# Editing a nanobody against a DUF4936 family protein

The target, a bacterial DUF4936 family protein: MNIYHVWCNLKESRRDLEFAENVRALMEFLVKSGDMSAWRLTRRKLGFGPNELGEFHITMEFPSLVELEKTFGDMARRSGELEELHRKVFVMVTDFRSGLSRDFPDKERSG

The starting binder, a 113-residue nanobody: QVQLVESGGGLVQPGRSLRLSCAASGYLGSPILMAWYRQAPGKQRELVASISLLGTINYADSVKGRFTISRDNGKNTVYLQMNSLKPEDTAVYYCNVDNFGYWGQGTQVTVSS

Predicted starting complex, target first:
């Protein structure tokens, strides 16, 4: 599984439940399109975590890099319902960090 | 913090060429997707071209065969070679990485006789 990570903060912390709903709407749209297999939104607990990462963490799971690239390309077109869903999330956040990881060990090396 | 700096725009005659560049700084690693957008006065910003880390390229129909996107992953820099420029290519050109909500100031391209 390929996992794309986002860490961010909110511009306005009191809008946290609105942010969560906006993230859910965007992620469920992407899941329904069939390219993204799973997602999760978490928030820093008890202040535990590196200070350079934001308090909100989003994961997006893709079966292969093909689906990941298609999803990023669809978002880049910035058209229709996806543009509005994407904008509603992005206008609320700051301090972005991102990363890409994969399941380990790799299946082809498990022998 | 990611910072985007576009450059290479200018005023040129139809049929001429320009090469745009955009450096993305403050990014750890290489962006998955780098893209060029443009916005003409009174119009919505539109995707011009995109290039992925794996080399997948897409172009808007209006620029296919005339524009070429490329990237230098060592510098986190994206380029747009614009050949056979037409007056309808007149716009402010913006780069973007990984569909972030941040935009630079852009670079003006003006094509007129």
């Amino acid at each position: 599984m390929n996992i794309y990570h986002v860490w961010c903060n909110l511009k306005e912390s009191r809008r946290d439940l609105e942010f969560a709903e906006n993230v859910r709407a965007l992620m469920e749209f992407l899941v329904k399109s069939g390219d993204m297999s799973a997602w999760r939104l978490t928030r820093r607990k008890l202040g535990f975590g590196p200070n350079e990462l934001g308090e909100f963490h989003i994961t997006m799971e893709f079966p292969s890099l093909v689906e990941l690239e298609k999803t990023f390309g669809d978002m880049a077109r910035r058209s229709g319902e996806l543009e509005e869903l994407h904008r509603k999330v992005f206008v609320m956040v700051t301090d972005f960090r991102s990363g890409l990881s994969r399941d380990f060990p790799d299946k082809e090396r498990s022998g | 913090q990611v910072q985007l700096v576009e450059s290479g725009g200018g005023l040129v005659q139809p049929g001429r060429s320009l090469r745009l560049s955009c450096a993305a700084s403050g990014y750890l690693g290489s962006p998955i997707l780098m893209a060029w957008y443009r916005q003409a006065p009174g119009k919505q910003r539109e995707l011009v071209a995109s290039i992925s880390l794996l080399g997948t390229i897409n172009y808007a129909d209006s620029v296919k065969g005339r524009f070429t996107i490329s990237r230098d992953n060592g510098k986190n820099t994206v380029y747009l070679q614009m050949n056979s420029l037409k007056p309808e290519d007149t716009a402010v050109y913006y780069c973007n990485v990984d569909n972030f909500g941040y935009w630079g100031q852009g670079t003006q391209v003006t094509v007129s006789s």

The site spans helices and strands. Target Y4, L65, L68, F72 and L100 form a hydrophobic patch beside acidic E69. Further along lie M75, A76, R78 and H86, then F90, V91 and a stretch carrying F96, R97 and S98.

Every structure and outcome here is computed, with nothing measured in the lab. Numbering is sequential along each chain and follows no antibody scheme. Edited residues always belong to the binder, and each round builds on the current lead, initially the starting design.

## Round 1: I32→V and F100→P

I32 in CDR1 rests against target Y4, L68 and F72, while F100 in CDR3 grazes Y4, R78 and S98. Is predicted binding lost with these edits?

Prediction: Yes, it declines sharply.

No reliable pose emerges. Valine may underfill the patch, or proline may distort the loop.

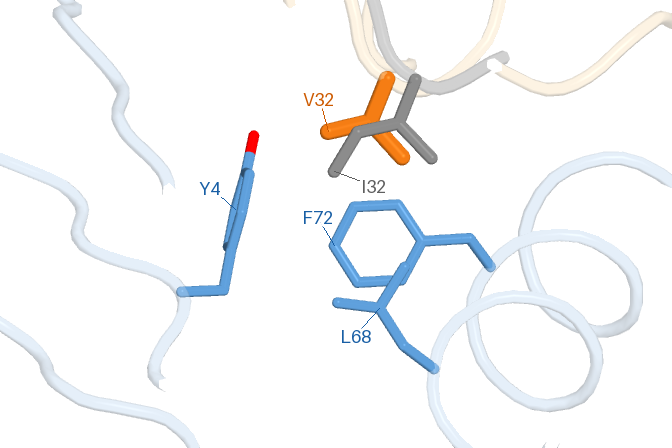
I32→V beside target Y4, L68 and F72, with the old side chain gray, the new one orange and target residues blue. The close-ups each come from a single predicted structure, whose polar contacts are dashed; a bond that most other predictions lack is treated as absent in the text.

## Round 2: T56→Y and F100→I

T56 in CDR2 hydrogen-bonds to target E69, and F100 makes only glancing contacts. With these edits, would the complex be more or less stable?

Prediction: About equally stable, so the current lead stays.

Y56 loses the hydrogen bond, but binder L53 supplies one to E69 through its backbone, and I100 meets target F96. Gains and losses may cancel.

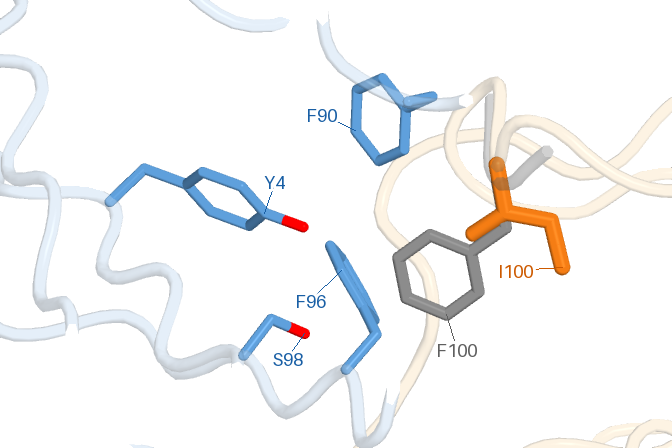
F100→I near target Y4, F90, F96 and S98.

## Round 3: D98→L and Y102→I

In CDR3, D98 lies against target F72, and Y102 has no steady partner. Do these edits make the modelled association less stable?

Prediction: Yes, far less stable.

The binder cannot be placed with confidence, leaving no contacts to explain the drop.

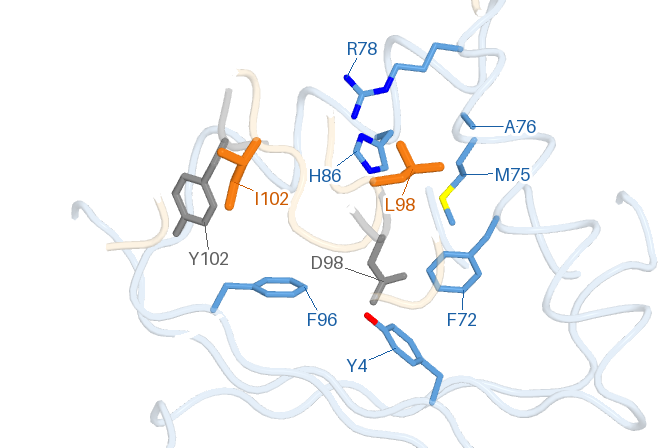
D98→L and Y102→I near target F72, R78, H86 and F96.

## Round 4: Y27→A and I32→W

In CDR1, Y27 hydrogen-bonds to target S98, and I32 touches Y4, L68 and F72. What is the expected consequence for target engagement?

Prediction: Probably stronger engagement. This becomes the current lead.

A27 has no lasting contact, but W32 spreads across target L65, L68, E69, F72 and L100 and hydrogen-bonds to E69. A broad ring with an NH donor plausibly suits a greasy patch with an acidic edge, though neither edit is tested alone.

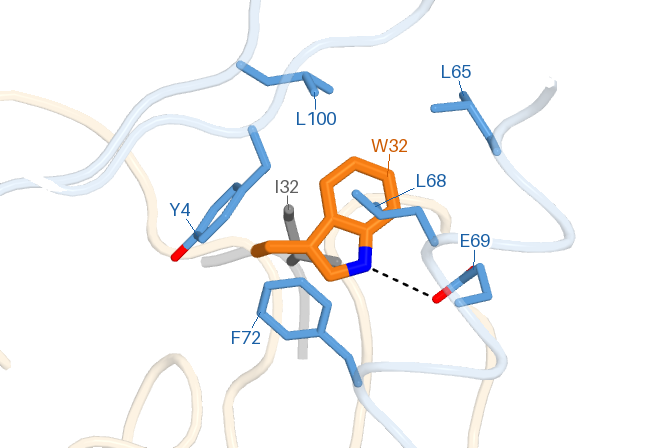
I32→W among target Y4, L65, L68, E69, F72 and L100.

## Round 5: T56→W, N99→F and F100→V

T56 bonds to target E69. N99 in CDR3 touches M75 and A76 and hydrogen-bonds to the F72 and A76 backbones and to H86. F100 contacts F96 and R78. Is predicted binding lost?

Prediction: Yes, it declines.

W56 meets target V66 and E69, F99 covers F72, M75, A76 and H86, and V100 skims R78. All three positions lose their hydrogen bonds, which the added bulk apparently cannot repay.

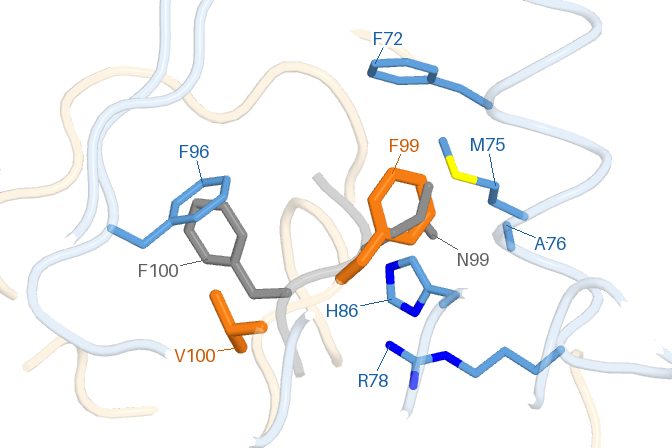
N99→F and F100→V near target M75, A76, R78, H86 and F96.

## Round 6: D98→Q and F100→R

D98 touches target F72 and bonds to S98, while F100 lies against F96 and bonds through its backbone to R78. Would the edited complex be more or less stable?

Prediction: Much less stable.

Q98 loses steady contact, and R100 only brushes target F90 and F96. A positive charge may be unwelcome between these aromatic rings and R78.

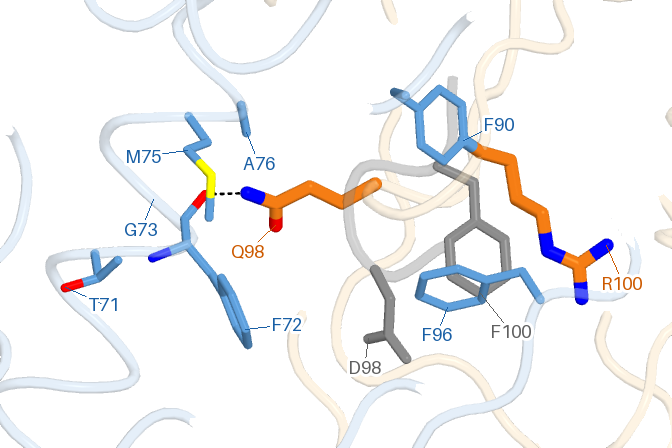
D98→Q and F100→R near target F72, M75, F90 and F96.

## Round 7: G29→F, W32→L and N99→P

G29 in CDR1 has no regular partner, W32 covers the hydrophobic patch, and N99 bonds to the target backbone. Is the modelled association less stable after these edits?

Prediction: Yes, by a wide margin.

F29 hardly reaches target S98, and L32 contacts only Y4, L68 and F72. P99 bonds to R78 and H86 but no longer to F72 or A76. Reduced coverage and lost bonds may both contribute.

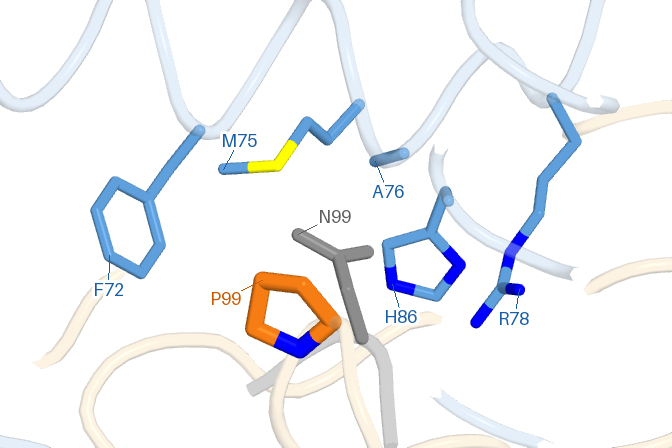
N99→P beside target F72, M75, A76, R78 and H86.

## Round 8: L54→P and T56→N

In CDR2, L54 touches target L65, and T56 bonds to E69. What should happen to target engagement?

Prediction: Probably no change, and the edits are not kept.

P54 grazes target E69, and N56 rests against it without a hydrogen bond. This edge of the interface seems tolerant.

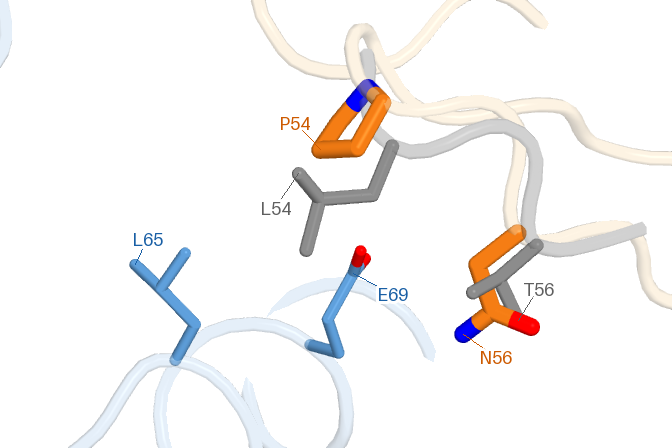
L54→P and T56→N beside target L65 and E69.

## Round 9: L28→K and S52→T

L28 in CDR1 leans on target R97, and S52 in CDR2 bonds to E69. Do these edits cost predicted binding?

Prediction: Yes, binding declines.

K28 leaves target R97, perhaps through charge repulsion. T52 keeps its bond, but binder W32 loses its own to E69, hinting that the extra methyl disturbs its neighbors.

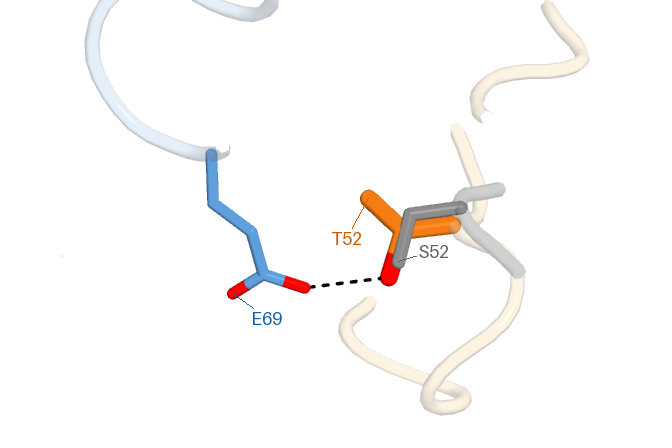
S52→T beside target E69.

## Round 10: L33→I, N99→I and G101→P

L33 in CDR1 touches target F72, N99 bonds to F72, A76 and H86, and G101 in CDR3 just reaches F90. Would these edits leave the complex more or less stable?

Prediction: Much more stable. All three enter the current lead.

I33 stays on target F72, I99 nestles among M75, A76, R78 and H86, and P101 meets F90 and V91. Binder Y102 also bonds to target K11. Better hydrophobic fit and a stiffer loop are plausible causes, but the credit cannot be divided.

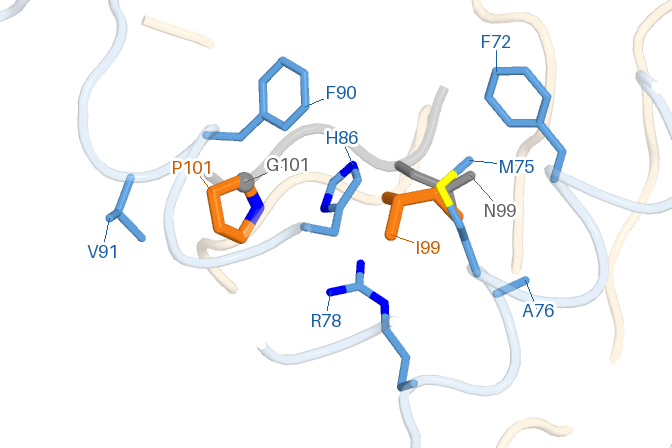
N99→I and G101→P among target M75, A76, R78, H86, F90 and V91.

## Round 11: W32→I, I33→L and I99→T

W32 covers target L68, E69, F72 and L100, I33 touches F72, and I99 contacts M75, A76, R78 and H86. Do the edits destabilize the modelled association?

Prediction: Yes, severely.

I32 trades target L100 for Y4, and L33 keeps F72. T99 bonds to H86 but leaves R78, which also loses its bonds to binder N96 and F100. Smaller side chains at 32 and 99 probably fill the site less well.

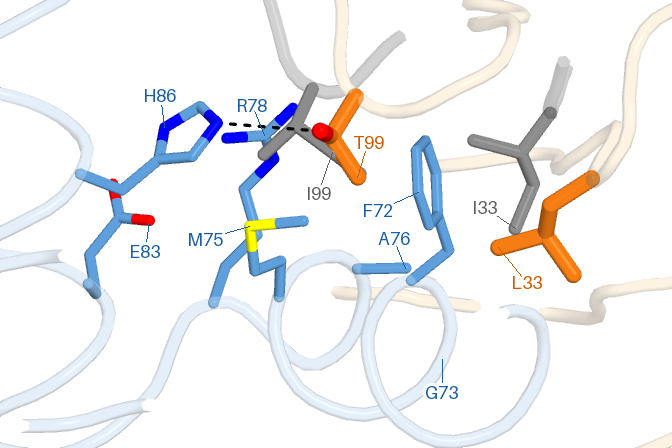
I99→T and I33→L near target F72, M75, A76, R78 and H86.

## Round 12: A27→Y and F100→M

A27 makes no steady contact, and F100 bonds through its backbone to target R78. How is engagement expected to respond?

Prediction: Probably stronger engagement. Both edits join the current lead.

Y27 and M100 both settle against target F96, and the R78 bond survives. Covering that aromatic ring likely helps, through either edit or both.

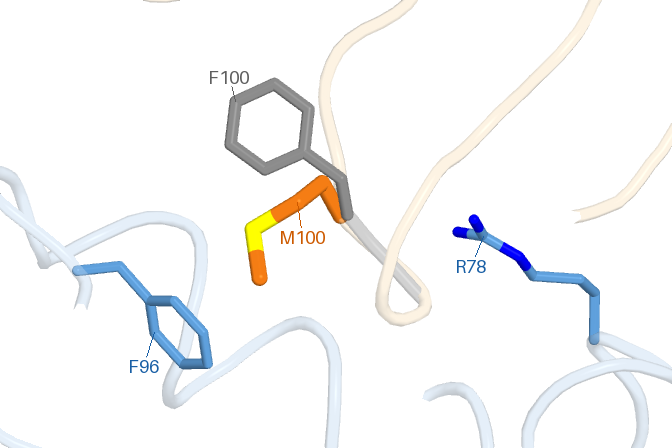
F100→M beside target R78 and F96.

## Round 13: W32→I and I99→N

W32 spans the hydrophobic patch and bonds to target E69, while I99 sits among M75, A76, R78 and H86. Is predicted binding lost on restoring the starting residues?

Prediction: Yes, it falls steeply.

I32 regains target Y4 but gives up E69 and L100. N99 recovers its bonds to the target backbone but leaves R78 and H86. Those bonds seem a poor exchange for the lost packing.

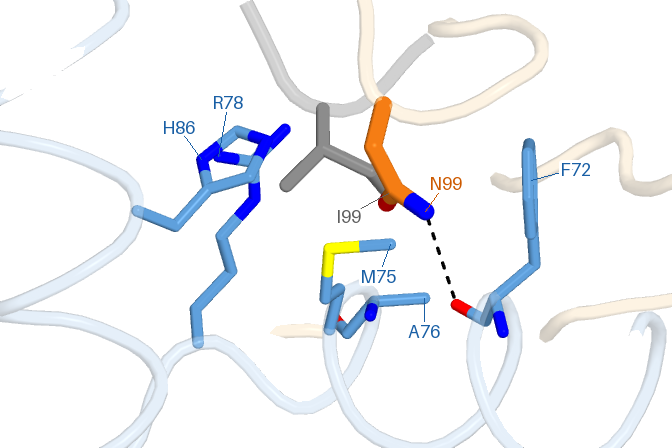
I99→N beside target F72, M75, A76, R78 and H86.

## Round 14: S52→R and D98→E

S52 bonds to target E69, and D98 now only skirts Y4, F72, H86, F96 and S98. Would the complex become more or less stable?

Prediction: Less stable.

E98 bonds to target Y4 and S98 and touches F96, while R52 bonds to the E69 backbone. However, binder W32 loses its E69 bond and L54 leaves target L65, possibly because arginine crowds that corner.

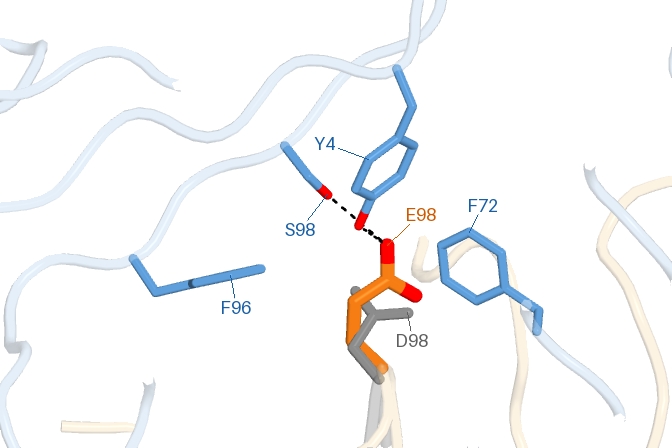
D98→E among target Y4, F72, F96 and S98.

## Round 15: S52→Y and I99→D

S52 bonds to target E69, and I99 occupies the space by M75, A76, R78 and H86. Does this pair make the modelled association less stable?

Prediction: Yes, far less stable.

No dependable pose is found. Burying a charge at 99 could be costly, as could fitting tyrosine into a serine's space.

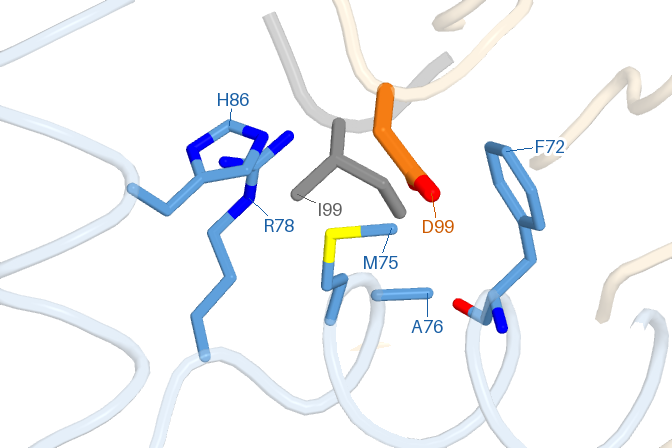
I99→D near target F72, M75, A76, R78 and H86.

## Round 16: L28→W and W32→L

L28 touches target R97, and W32 contacts L68, E69, F72 and L100. What does this swap mean for predicted engagement?

Prediction: Probably weaker engagement.

W28 retains target R97, whereas L32 gains Y4 but loses E69 and L100. That makes position 32 the likelier source of the decline.

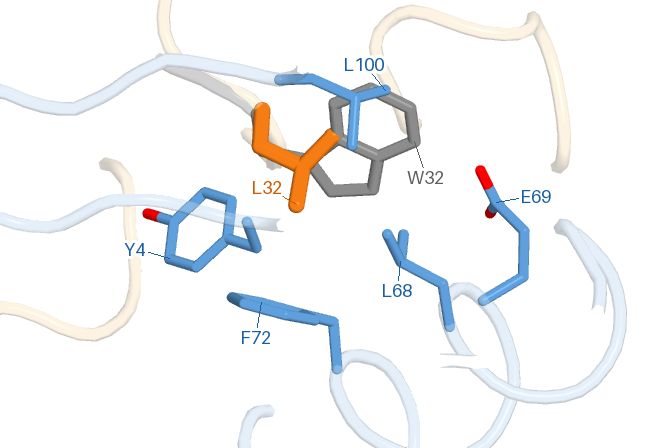
W32→L among target Y4, L68, E69, F72 and L100.

## Round 17: S52→M, T56→N and D98→E

S52 and T56 both bond to target E69, and D98 has only faint contacts. Is predicted binding lost?

Prediction: No, it is preserved, though the current lead stays.

M52 lies against target E69 and F72, N56 bonds to E69, and E98 again bonds to Y4 and S98. This points toward R52 as round 14's problem. The same W32 and L54 contacts vanish here, though, so those losses alone don't explain that result.

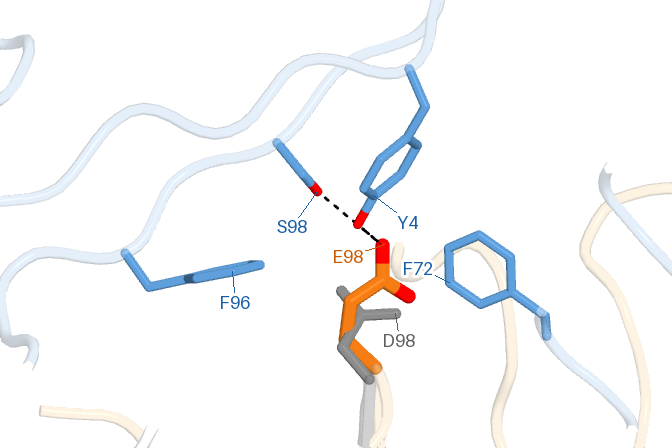
D98→E beside target Y4, F72, F96 and S98.

## Round 18: N96→D and I99→L

N96 in CDR3 bonds to target R78, and I99 touches M75, A76, R78 and H86. With these edits, would the complex be more or less stable?

Prediction: Less stable.

D96 forms a salt bridge with target R78. L99 keeps M75 and A76 and bonds through its backbone to R78, but loses H86. Leucine's shape may fit less well, or the bridge may not repay stripping water from aspartate.

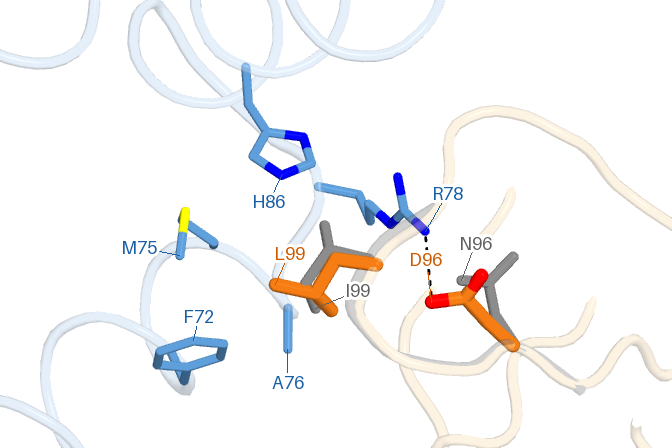
I99→L and N96→D near target M75, A76, R78 and H86.

## The final design

The best design comes from round 12 and is predicted to bind far better than the start. It carries I32→W, L33→I, N99→I, F100→M and G101→P, with Y27 restored.

Its sequence: QVQLVESGGGLVQPGRSLRLSCAASGYLGSPWIMAWYRQAPGKQRELVASISLLGTINYADSVKGRFTISRDNGKNTVYLQMNSLKPEDTAVYYCNVDIMPYWGQGTQVTVSS

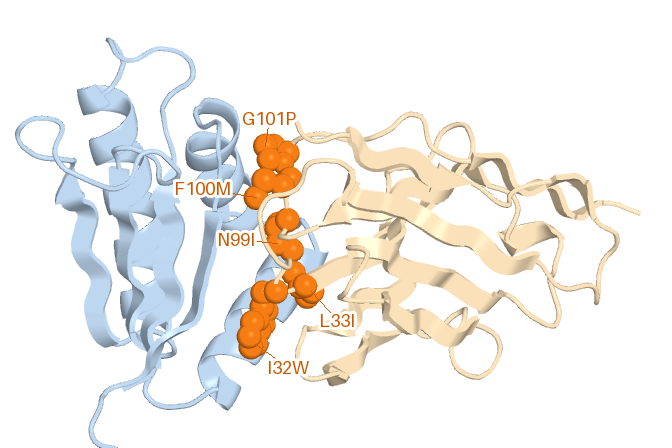
The final complex, with the target pale blue, the binder pale orange and side chains that differ from the start as orange spheres.

## What this target wants

The predictions favor tryptophan at binder position 32, covering target L68, F72 and L100 within bonding reach of E69, and isoleucine at 99, against M75, A76, R78 and H86. Every design that replaces either fares worse, although always alongside other edits.

Around these, they favor hydrophobic cover: binder I33 on target F72, P101 on F90 and V91, and Y27 and M100 on F96. Neutral polar groups serve the target's charges, with binder Y37 and N96 bonding to R78, and S52 and T56 to E69. Binder positions 54 and 56 appear forgiving.

The predictions argue against smaller residues at 32, polar or differently shaped ones at 99, positive charge at 28, 52 or 100, and losing the acid at 98. An added hydrogen bond or salt bridge is no guarantee of better predicted binding, especially when close packing is lost with it.